# Exploring a minibinder for a Rickettsia transposase

The target is a transposase from an unclassified Rickettsia, possibly a single domain of it.

Target sequence: MNYISIYLNFCLDKGDHLTIDESEELKEKVKILETVPGIGKCLATKLISFVPELGDKNYSSNELSAIVGIAPYARDSGNKQGRRFIRGGRKIPRDALYMAVLTGKNGFQYLKTLYNRLVNNFKPKKVAIVACMRKLLEVCHKLIQQKRCFII

Starting binder sequence: SEEEEDNLEFFQDNIGKIQKLVAIILKDKKLAKKAKKKMKKAEKEAKKNPKEADKIHIDAQREIADKNPELKKIYDELMKDKEERRKRRQ

Predicted structure:
């Protein structure tokens, strides 16, 4: 992938630039996220680079979910009982969260339990994965805020 | 892949310069409009020609950067570092 083009296209589409931390600060945040099961250097760098709001006390986890495009929408109406779809957001970090959940949910007990509970309640697997992505994003946000590594 | 990891490491190590490049483009509304059009064309062409995708993106970036001396300087530094990283892998 050409990440200069991806970043430039994103900023041009918004008409505003996305401020990303300097290299040293970026690397520190990447090391924190690498401690999370399912998140390696590649996925951590994508998350920190394309969600610089991560760890910012001015943003709630719900606001970050909306920014990434994994929030449960009011426009989903709910008329099909729990049917959800993702609209808008940022593709790079959304795809990174998806891959992190697929790779790491069995090593992250809370996500494993959440996934199994939703599937056992007859939710589609994609809905269960997206719910895990929202929780994973929340955990990443708190870890960066607090400058803490993930603990089992 | 090893190539994808290198691309991401290049981006990570140069994020400050890349952000400065984009900030200068966005400050000039005429340039930003031209850049948006050019980058959209490059993205479509790159999808049709996956083997040439990186060159197509670089050519479009270069055309945008050549519009402004400060942009050209920053972009030249970025491409010099990219080439140095490529040579180390050989």
């Amino acid at each position: 992938m050409n990440y200069i083009s991806i970043y430039l296209n994103f900023c041009l589409d918004k008409g505003d630039h996305l401020t990303i931390d300097e290299s040293e600060e970026l690397k520190e945040k990447v090391k924190i996220l690498e401690t999370v099961p399912g998140i390696g250097k590649c996925l951590a760098t994508k998350l920190i680079s394309f969600v610089p709001e991560l760890g910012d006390k001015n943003y709630s986890s719900n606001e970050l979910s909306a920014i990434v495009g994994i929030a449960p929408y009011a426009r989903d109406s709910g008329n099909k009982q729990g049917r959800r779809f993702i609209r808008g957001g940022r593709k790079i970090p959304r795809d990174a969260l998806y891959m992190a959940v697929l790779t790491g949910k069995n090593g992250f007990q809370y996500l494993k339990t959440l996934y199994n509970r939703l599937v056992n309640n007859f939710k589609p697997k994609k809905v269960a994965i997206v719910a895990c992505m929202r929780k994973l994003l929340e955990v990443c946000h708190k870890l960066i805020q607090q400058k803490r590594c993930f603990i089992i | 892949s090893e190539e994808e990891e290198d691309n991401l490491e290049f981006f990570q190590d140069n994020i400050g310069k890349i952000q400065k490049l984009v900030a200068i483009i966005l400050k000039d509304k005429k340039l930003a409009k031209k850049a948006k059009k050019k980058m959209k064309k490059a993205e479509k062409e790159a999808k049709k020609n996956p083997k040439e995708a990186d060159k197509i993106h670089i050519d479009a970036q270069r055309e945008i950067a050549d519009k402004n001396p400060e942009l050209k300087k920053i972009y030249d530094e970025l491409m010099k570092d990219k080439e140095e990283r490529r040579k180390r892998r050989q």

All structures here, and all verdicts on whether a change strengthens, weakens or maintains binding, are computed rather than measured.

## A to M at position 32

Does A to M at position 32 confer improved recognition of the target? Yes, predicted recognition improves. In the binder's second helix, alanine only grazes target L12, while methionine also brushes G15 and D16. Its longer, flexible chain may fill space at the interface's edge. This mutant becomes the baseline, the design on which further changes are made and judged.

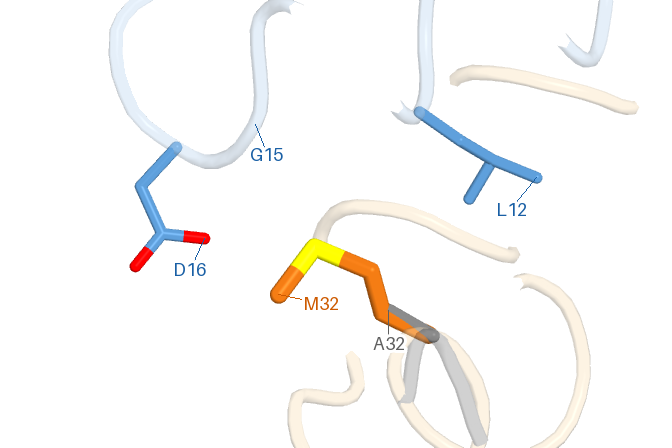
A to M at position 32, with the old side chain gray, the new one orange, and target L12, G15 and D16 blue. Dashes in these pictures mark polar contacts in a single prediction; the text counts only contacts that most of the models share.

## E to R at position 4, F to Y at 11, D to N at 54

Would you expect these changes to loosen the binder's hold? Yes, the predicted hold loosens greatly, and no reliable pose emerges. Binder E4 had hydrogen-bonded to target M1 and Y3, and binder D54 to target N2. Losing both acids may be responsible, but the three changes cannot be separated. The baseline stays.

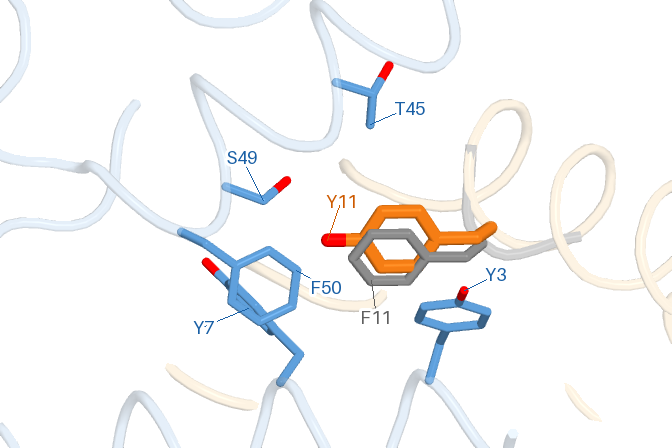
F to Y at position 11, overlaid on the earlier pose beside target Y3, Y7 and S49.

## I to F at position 15

Does I to F at position 15 make this binder stickier? No, it is predicted to be less sticky, and isoleucine stays. Both side chains reach from the first helix to target Y7 and L26, but phenylalanine trades T45 for S49. Binder Q12 and Q19 each lose a hydrogen bond, suggesting that the bulky ring disturbs its neighbors.

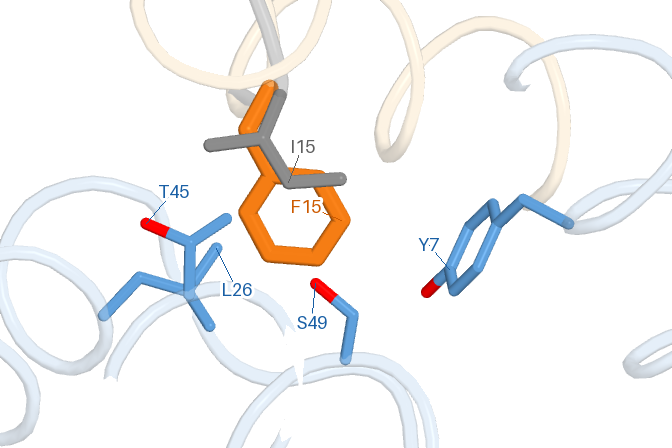
I to F at position 15, among target Y7, L26, T45 and S49.

## F to Y at position 11, Q to Y at 12

Is binding impaired by these two tyrosines? Not at all; predicted binding is enhanced. Binder Y11 keeps most of the old ring's packing and adds a hydrogen bond to target S49. Binder Y12 gives up a bond to the backbone of target C42 but spreads across K27, V30, K41 and T45, whose carbon-rich portions can support a ring. Either change could explain the gain, and both enter the baseline.

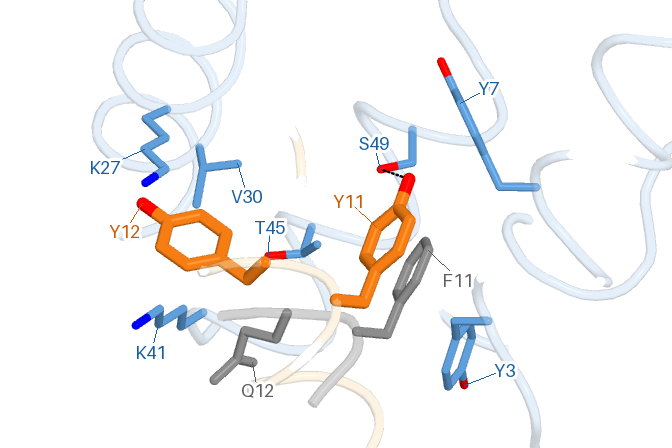
F to Y at position 11 and Q to Y at 12, with target Y3, K27, V30 and S49.

## Y to I at position 11, Q to G at 19, V to H at 22

Is this trio deleterious to binding? Yes, severely so in the prediction, which finds no dependable pose. Binder position 11 loses its hydroxyl, position 19 loses the side chain lying against target Y7 and I20, and polar histidine replaces a valine nestled against target Y7, L8 and C11. Glycine may also weaken the helix. None is kept.

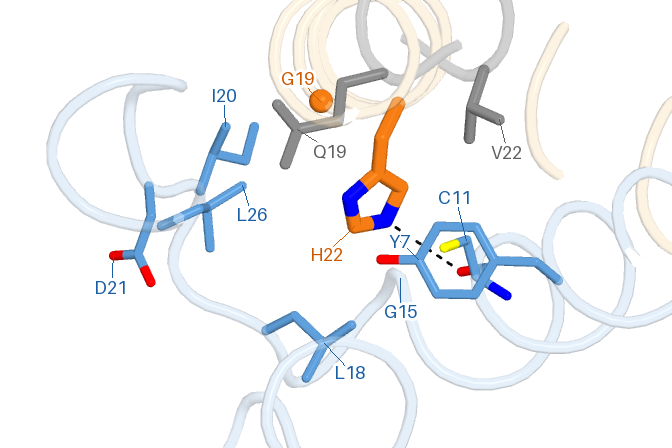
V to H at position 22 and Q to G at 19, near target Y7, C11 and I20.

## E to G at position 4, Q to V at 61

Does this pair confer improved recognition? No, predicted recognition worsens, so the baseline stands. Binder G4 makes no lasting contact. In the third helix, V61 touches target S5 but cannot reproduce glutamine's hydrogen bonds to N2 and S5. Binder D54 and H57 lose bonds too, so a thinner polar network is a plausible cause.

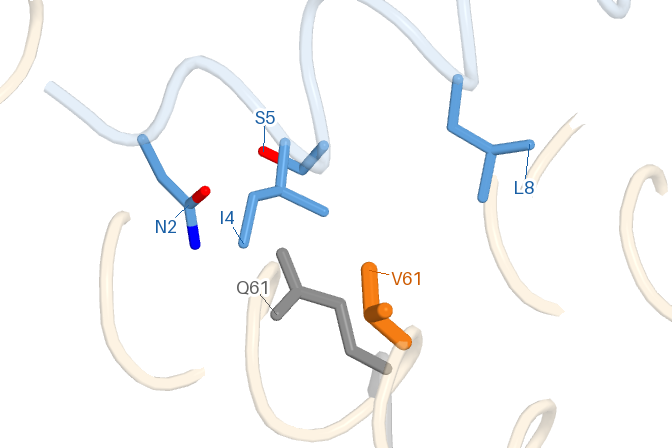
Q to V at position 61, beside target N2, I4 and S5.

## N to D at position 7

Would you expect N to D at position 7 to loosen the hold? No, the predicted hold is essentially unchanged. Both residues hydrogen-bond to the backbone of target M1 and rest against Y3. Their similar shapes probably let them do the same job. The baseline keeps asparagine.

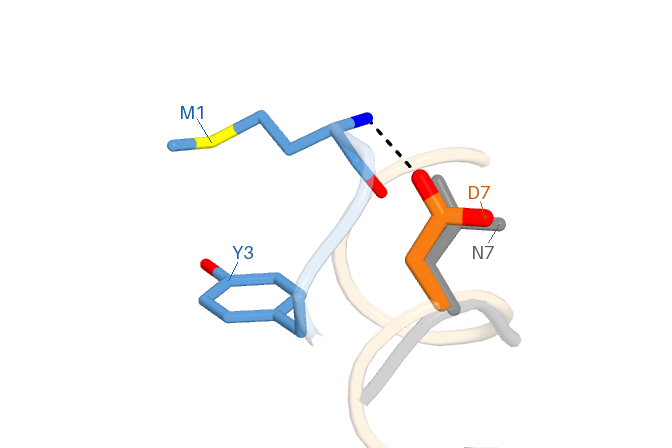
N to D at position 7, beside target M1 and Y3.

## I to T at position 15, I to K at 18

Does replacing these isoleucines make the binder stickier? No, it is predicted to be far less sticky, with no trustworthy pose. Binder I15 had covered target L26, and binder I18 had met target I4 and Y7. Polar or charged replacements probably suit these greasy surfaces poorly, since burying them means stripping away their water. Both changes are dropped.

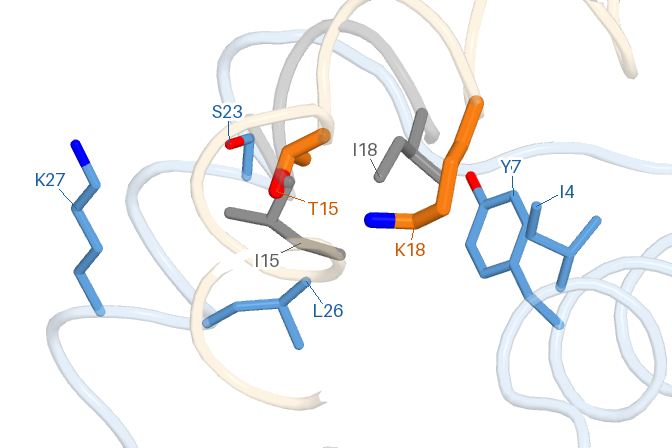
I to K at position 18 and I to T at 15, with target I4, Y7 and L26.

## E to Q at position 4

Is binding impaired by E to Q at position 4? Yes, predicted binding is impaired. Glutamate hydrogen-bonds to target Y3 and the backbone of M1, whereas glutamine finds no stable partner. Because the two are nearly the same size, the negative charge appears to matter. Binder E4 stays.

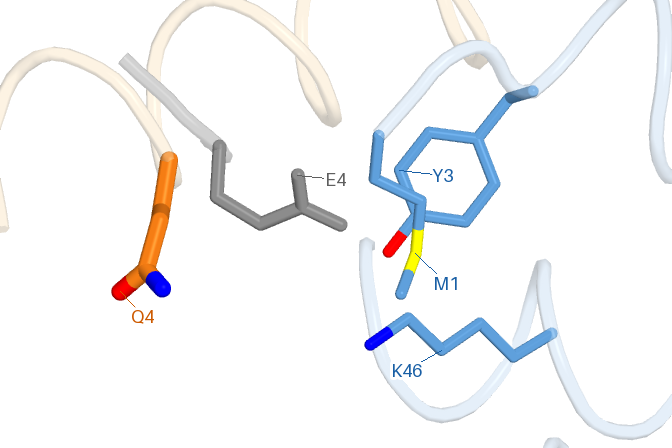
E to Q at position 4, near target M1, Y3 and K46.

## Y to F at position 12, I to L at 25, D to F at 54

Is this combination deleterious to binding? Yes, it is predicted to be strongly deleterious and is discarded. Binder F12 retains much of tyrosine's packing, and binder position 25 shifts from target L8 to L12. Binder F54 loses the hydrogen bond to target N2, while binder N7 and Q19 lose theirs to the target's backbone. These polar losses may explain the decline, though no single change can be blamed.

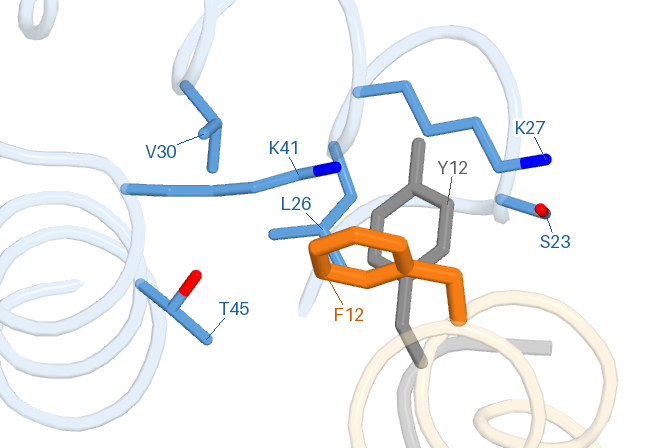
Y to F at position 12, with target L26, K27, V30 and T45.

## E to V at position 4, M to Q at 39

Do these two changes confer improved recognition? No, predicted recognition worsens sharply, leaving the binder's placement uncertain. Valine cannot make the hydrogen bonds of binder E4, and glutamine is more polar than the second-helix methionine that lay against target S5, L8 and N9. Either could contribute, and neither is kept.

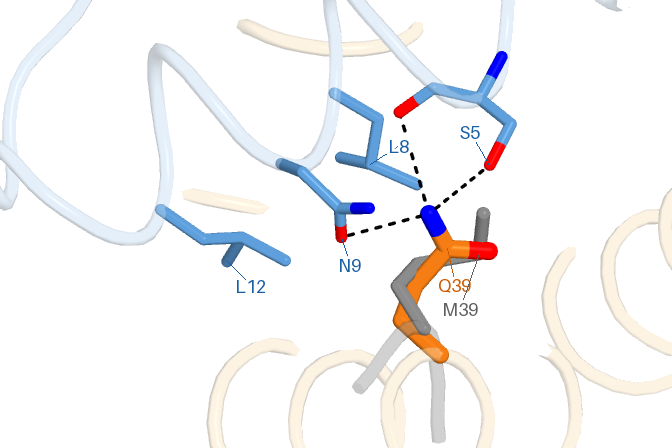
M to Q at position 39, near target S5, L8 and N9.

## D to H at position 54, L to W at 78

Would you expect these larger residues to loosen the hold? Yes, the modelled hold loosens markedly. Binder H54 merely skims target N2, where aspartate made a hydrogen bond. From the fourth helix, W78 meets target I4 more fully than leucine did, but binder N7 loses its contacts with target M1 and Y3. The added packing apparently cannot compensate, and the baseline stands.

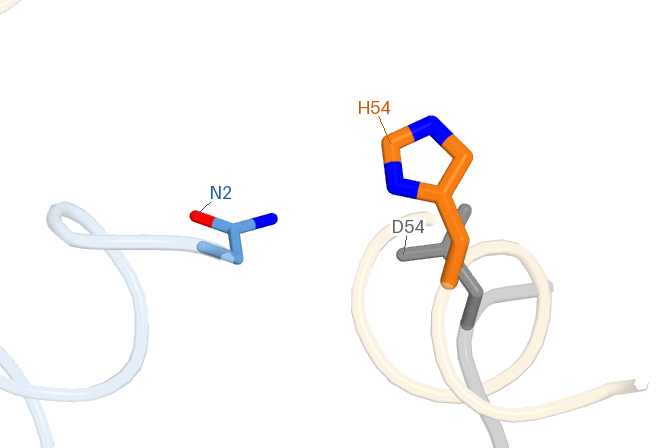
D to H at position 54, beside target N2.

## Y to S at position 11, I to V at 15, M to K at 39

Does this set make the binder stickier? No, the mutant is predicted to be much less sticky and has no convincing pose. Serine removes the ring that spanned target Y3, Y7, T45 and S49, valine offers target L26 less surface, and lysine brings charge toward target L8. Poorer hydrophobic packing is a reasonable guess. All three are set aside.

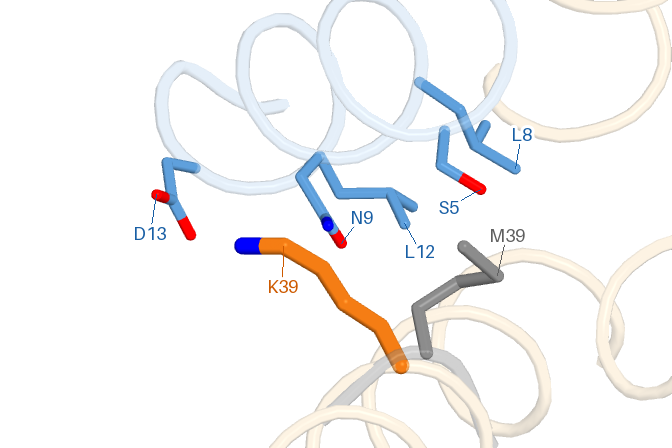
M to K at position 39, overlaid on the earlier pose beside target S5, L8 and N9.

## N to D at position 7, Q to M at 19, L to F at 26

Is binding impaired by this trio? Not at all; it is predicted to be enhanced. Binder M19 gives up glutamine's contacts, including a backbone hydrogen bond, and settles against target L18, E22 and S23. Binder F26 keeps target C11 and L12 and extends onto the loop at G15, D16 and H17. Elsewhere, binder K40 gains a salt bridge with target D13.

Since binder D7 keeps asparagine's contacts and was neutral alone, broader packing by M19, F26 or both is the likelier explanation. All three join the baseline.

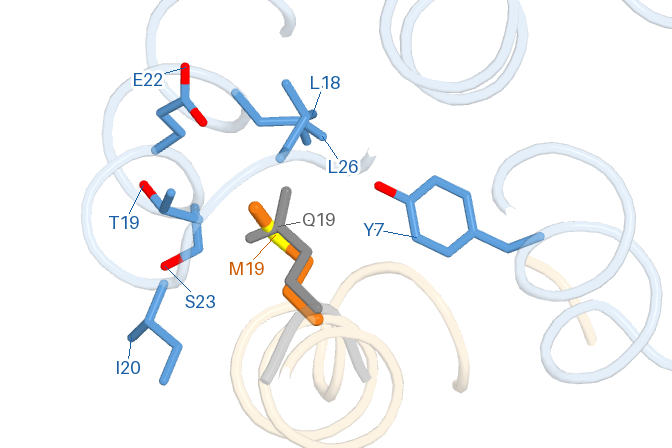
Q to M at position 19, among target L18, I20, E22 and S23.

## Q to D at position 61

Is Q to D at position 61 deleterious to binding? No, it is predicted to be neutral. Aspartate preserves the hydrogen bonds to target N2 and S5 that valine could not make. That may be enough, even though binder D54 loses its own bond and binder K40 its salt bridge. The baseline keeps glutamine.

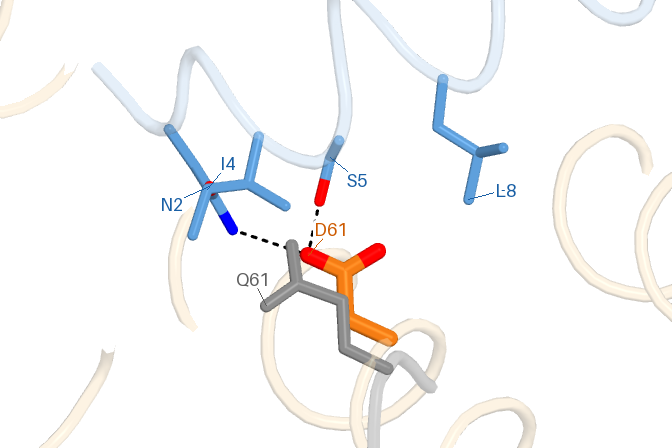
Q to D at position 61, beside target N2, I4 and S5.

## L to I at position 8

Does L to I at position 8 confer improved recognition? No; predicted recognition is about the same. Isoleucine still lies against target Y3 and C42, exchanging K46 for T45. This first-helix site seems to accept either branching pattern in a hydrophobic side chain of this size. Leucine stays.

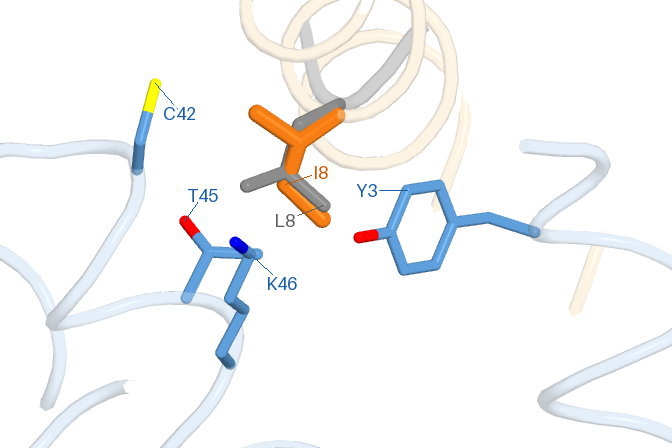
L to I at position 8, with target Y3, C42, T45 and K46.

## E to V at position 4, Y to L at 11, K to D at 40

Would you expect this combination to loosen the hold? Yes, the predicted hold is far looser. Binder V4 loses glutamate's hydrogen bond to target Y3 and the salt bridge it makes with K46 in this baseline. Binder L11 no longer reaches target Y7 or S49. Binder D40 puts a negative charge beside target D13, probably turning attraction into repulsion. Each may contribute, and none is kept.

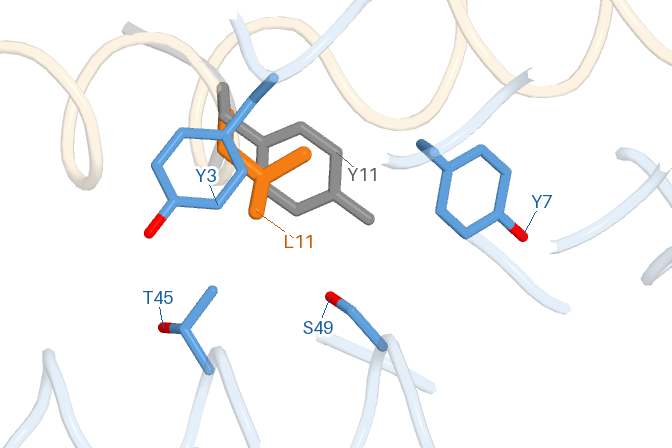
Y to L at position 11, with target Y3, Y7, T45 and S49.

## D to A at position 54

Does D to A at position 54 make this binder stickier? No, it is predicted to be less sticky, so aspartate stays. Alanine loses the hydrogen bond to target N2 and makes no lasting contact. That bond also vanished in the neutral mutant at position 61, so aspartate's charge or polarity may matter beyond the bond itself.

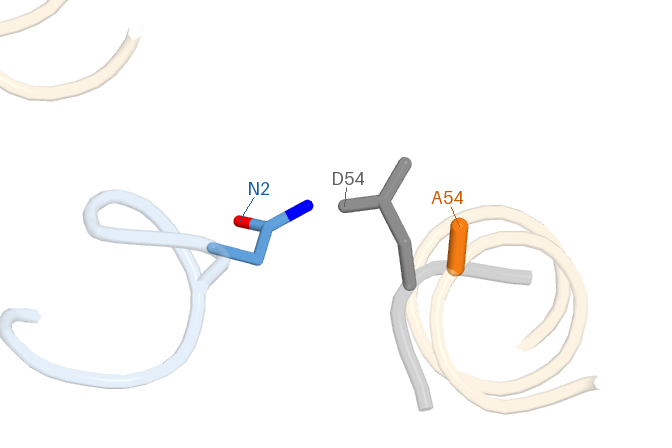
D to A at position 54, beside target N2.

## The resulting design

The best design carries A to M at position 32, F to Y at 11, Q to Y at 12, N to D at 7, Q to M at 19 and L to F at 26. It is predicted to bind far better than the starting binder, with a confidently modelled interface.

Final binder sequence: SEEEEDDLEFYYDNIGKIMKLVAIIFKDKKLMKKAKKKMKKAEKEAKKNPKEADKIHIDAQREIADKNPELKKIYDELMKDKEERRKRRQ

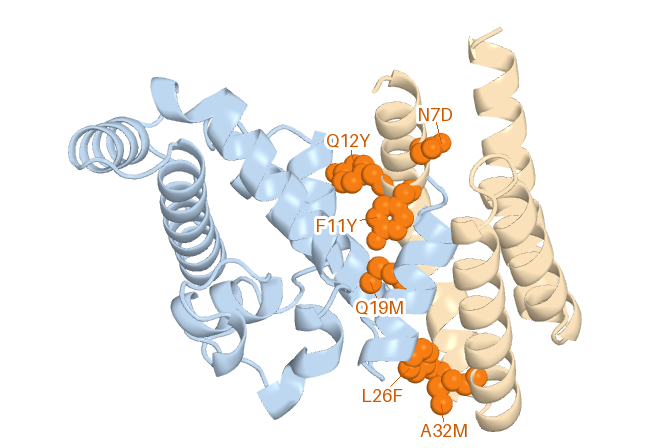
The whole final complex, with the target pale blue, the binder pale orange and the changed side chains as orange spheres.

## What this target wants from a binder

The predictions favor a broad hydrophobic face along the binder's first helix. Tyrosines suit positions 11 and 12, the first bonding to target S49 and the second covering target K27, V30, K41 and T45. Binder position 8 accepts leucine or isoleucine, and aliphatic residues are retained at 15, 18 and 22. Binder M19, F26 and M32 extend coverage around the target loop beginning at G15, although only M32 shows a benefit in isolation.

They also favor specific polar partners: an acid at binder position 4 for target Y3 and K46, asparagine or aspartate at 7 for the backbone of target M1, and aspartate at 54 with glutamine or aspartate at 61 around target N2 and S5. Binder M39 against target L8 and binder K40 opposite target D13 look worth keeping, on the weaker evidence of combined changes.

For predicted binding, avoid removing the acids at binder positions 4 and 54 or placing phenylalanine at 15. The combined mutants also argue against losing the ring at 11, making the hydrophobic face polar, or setting an acid against target D13.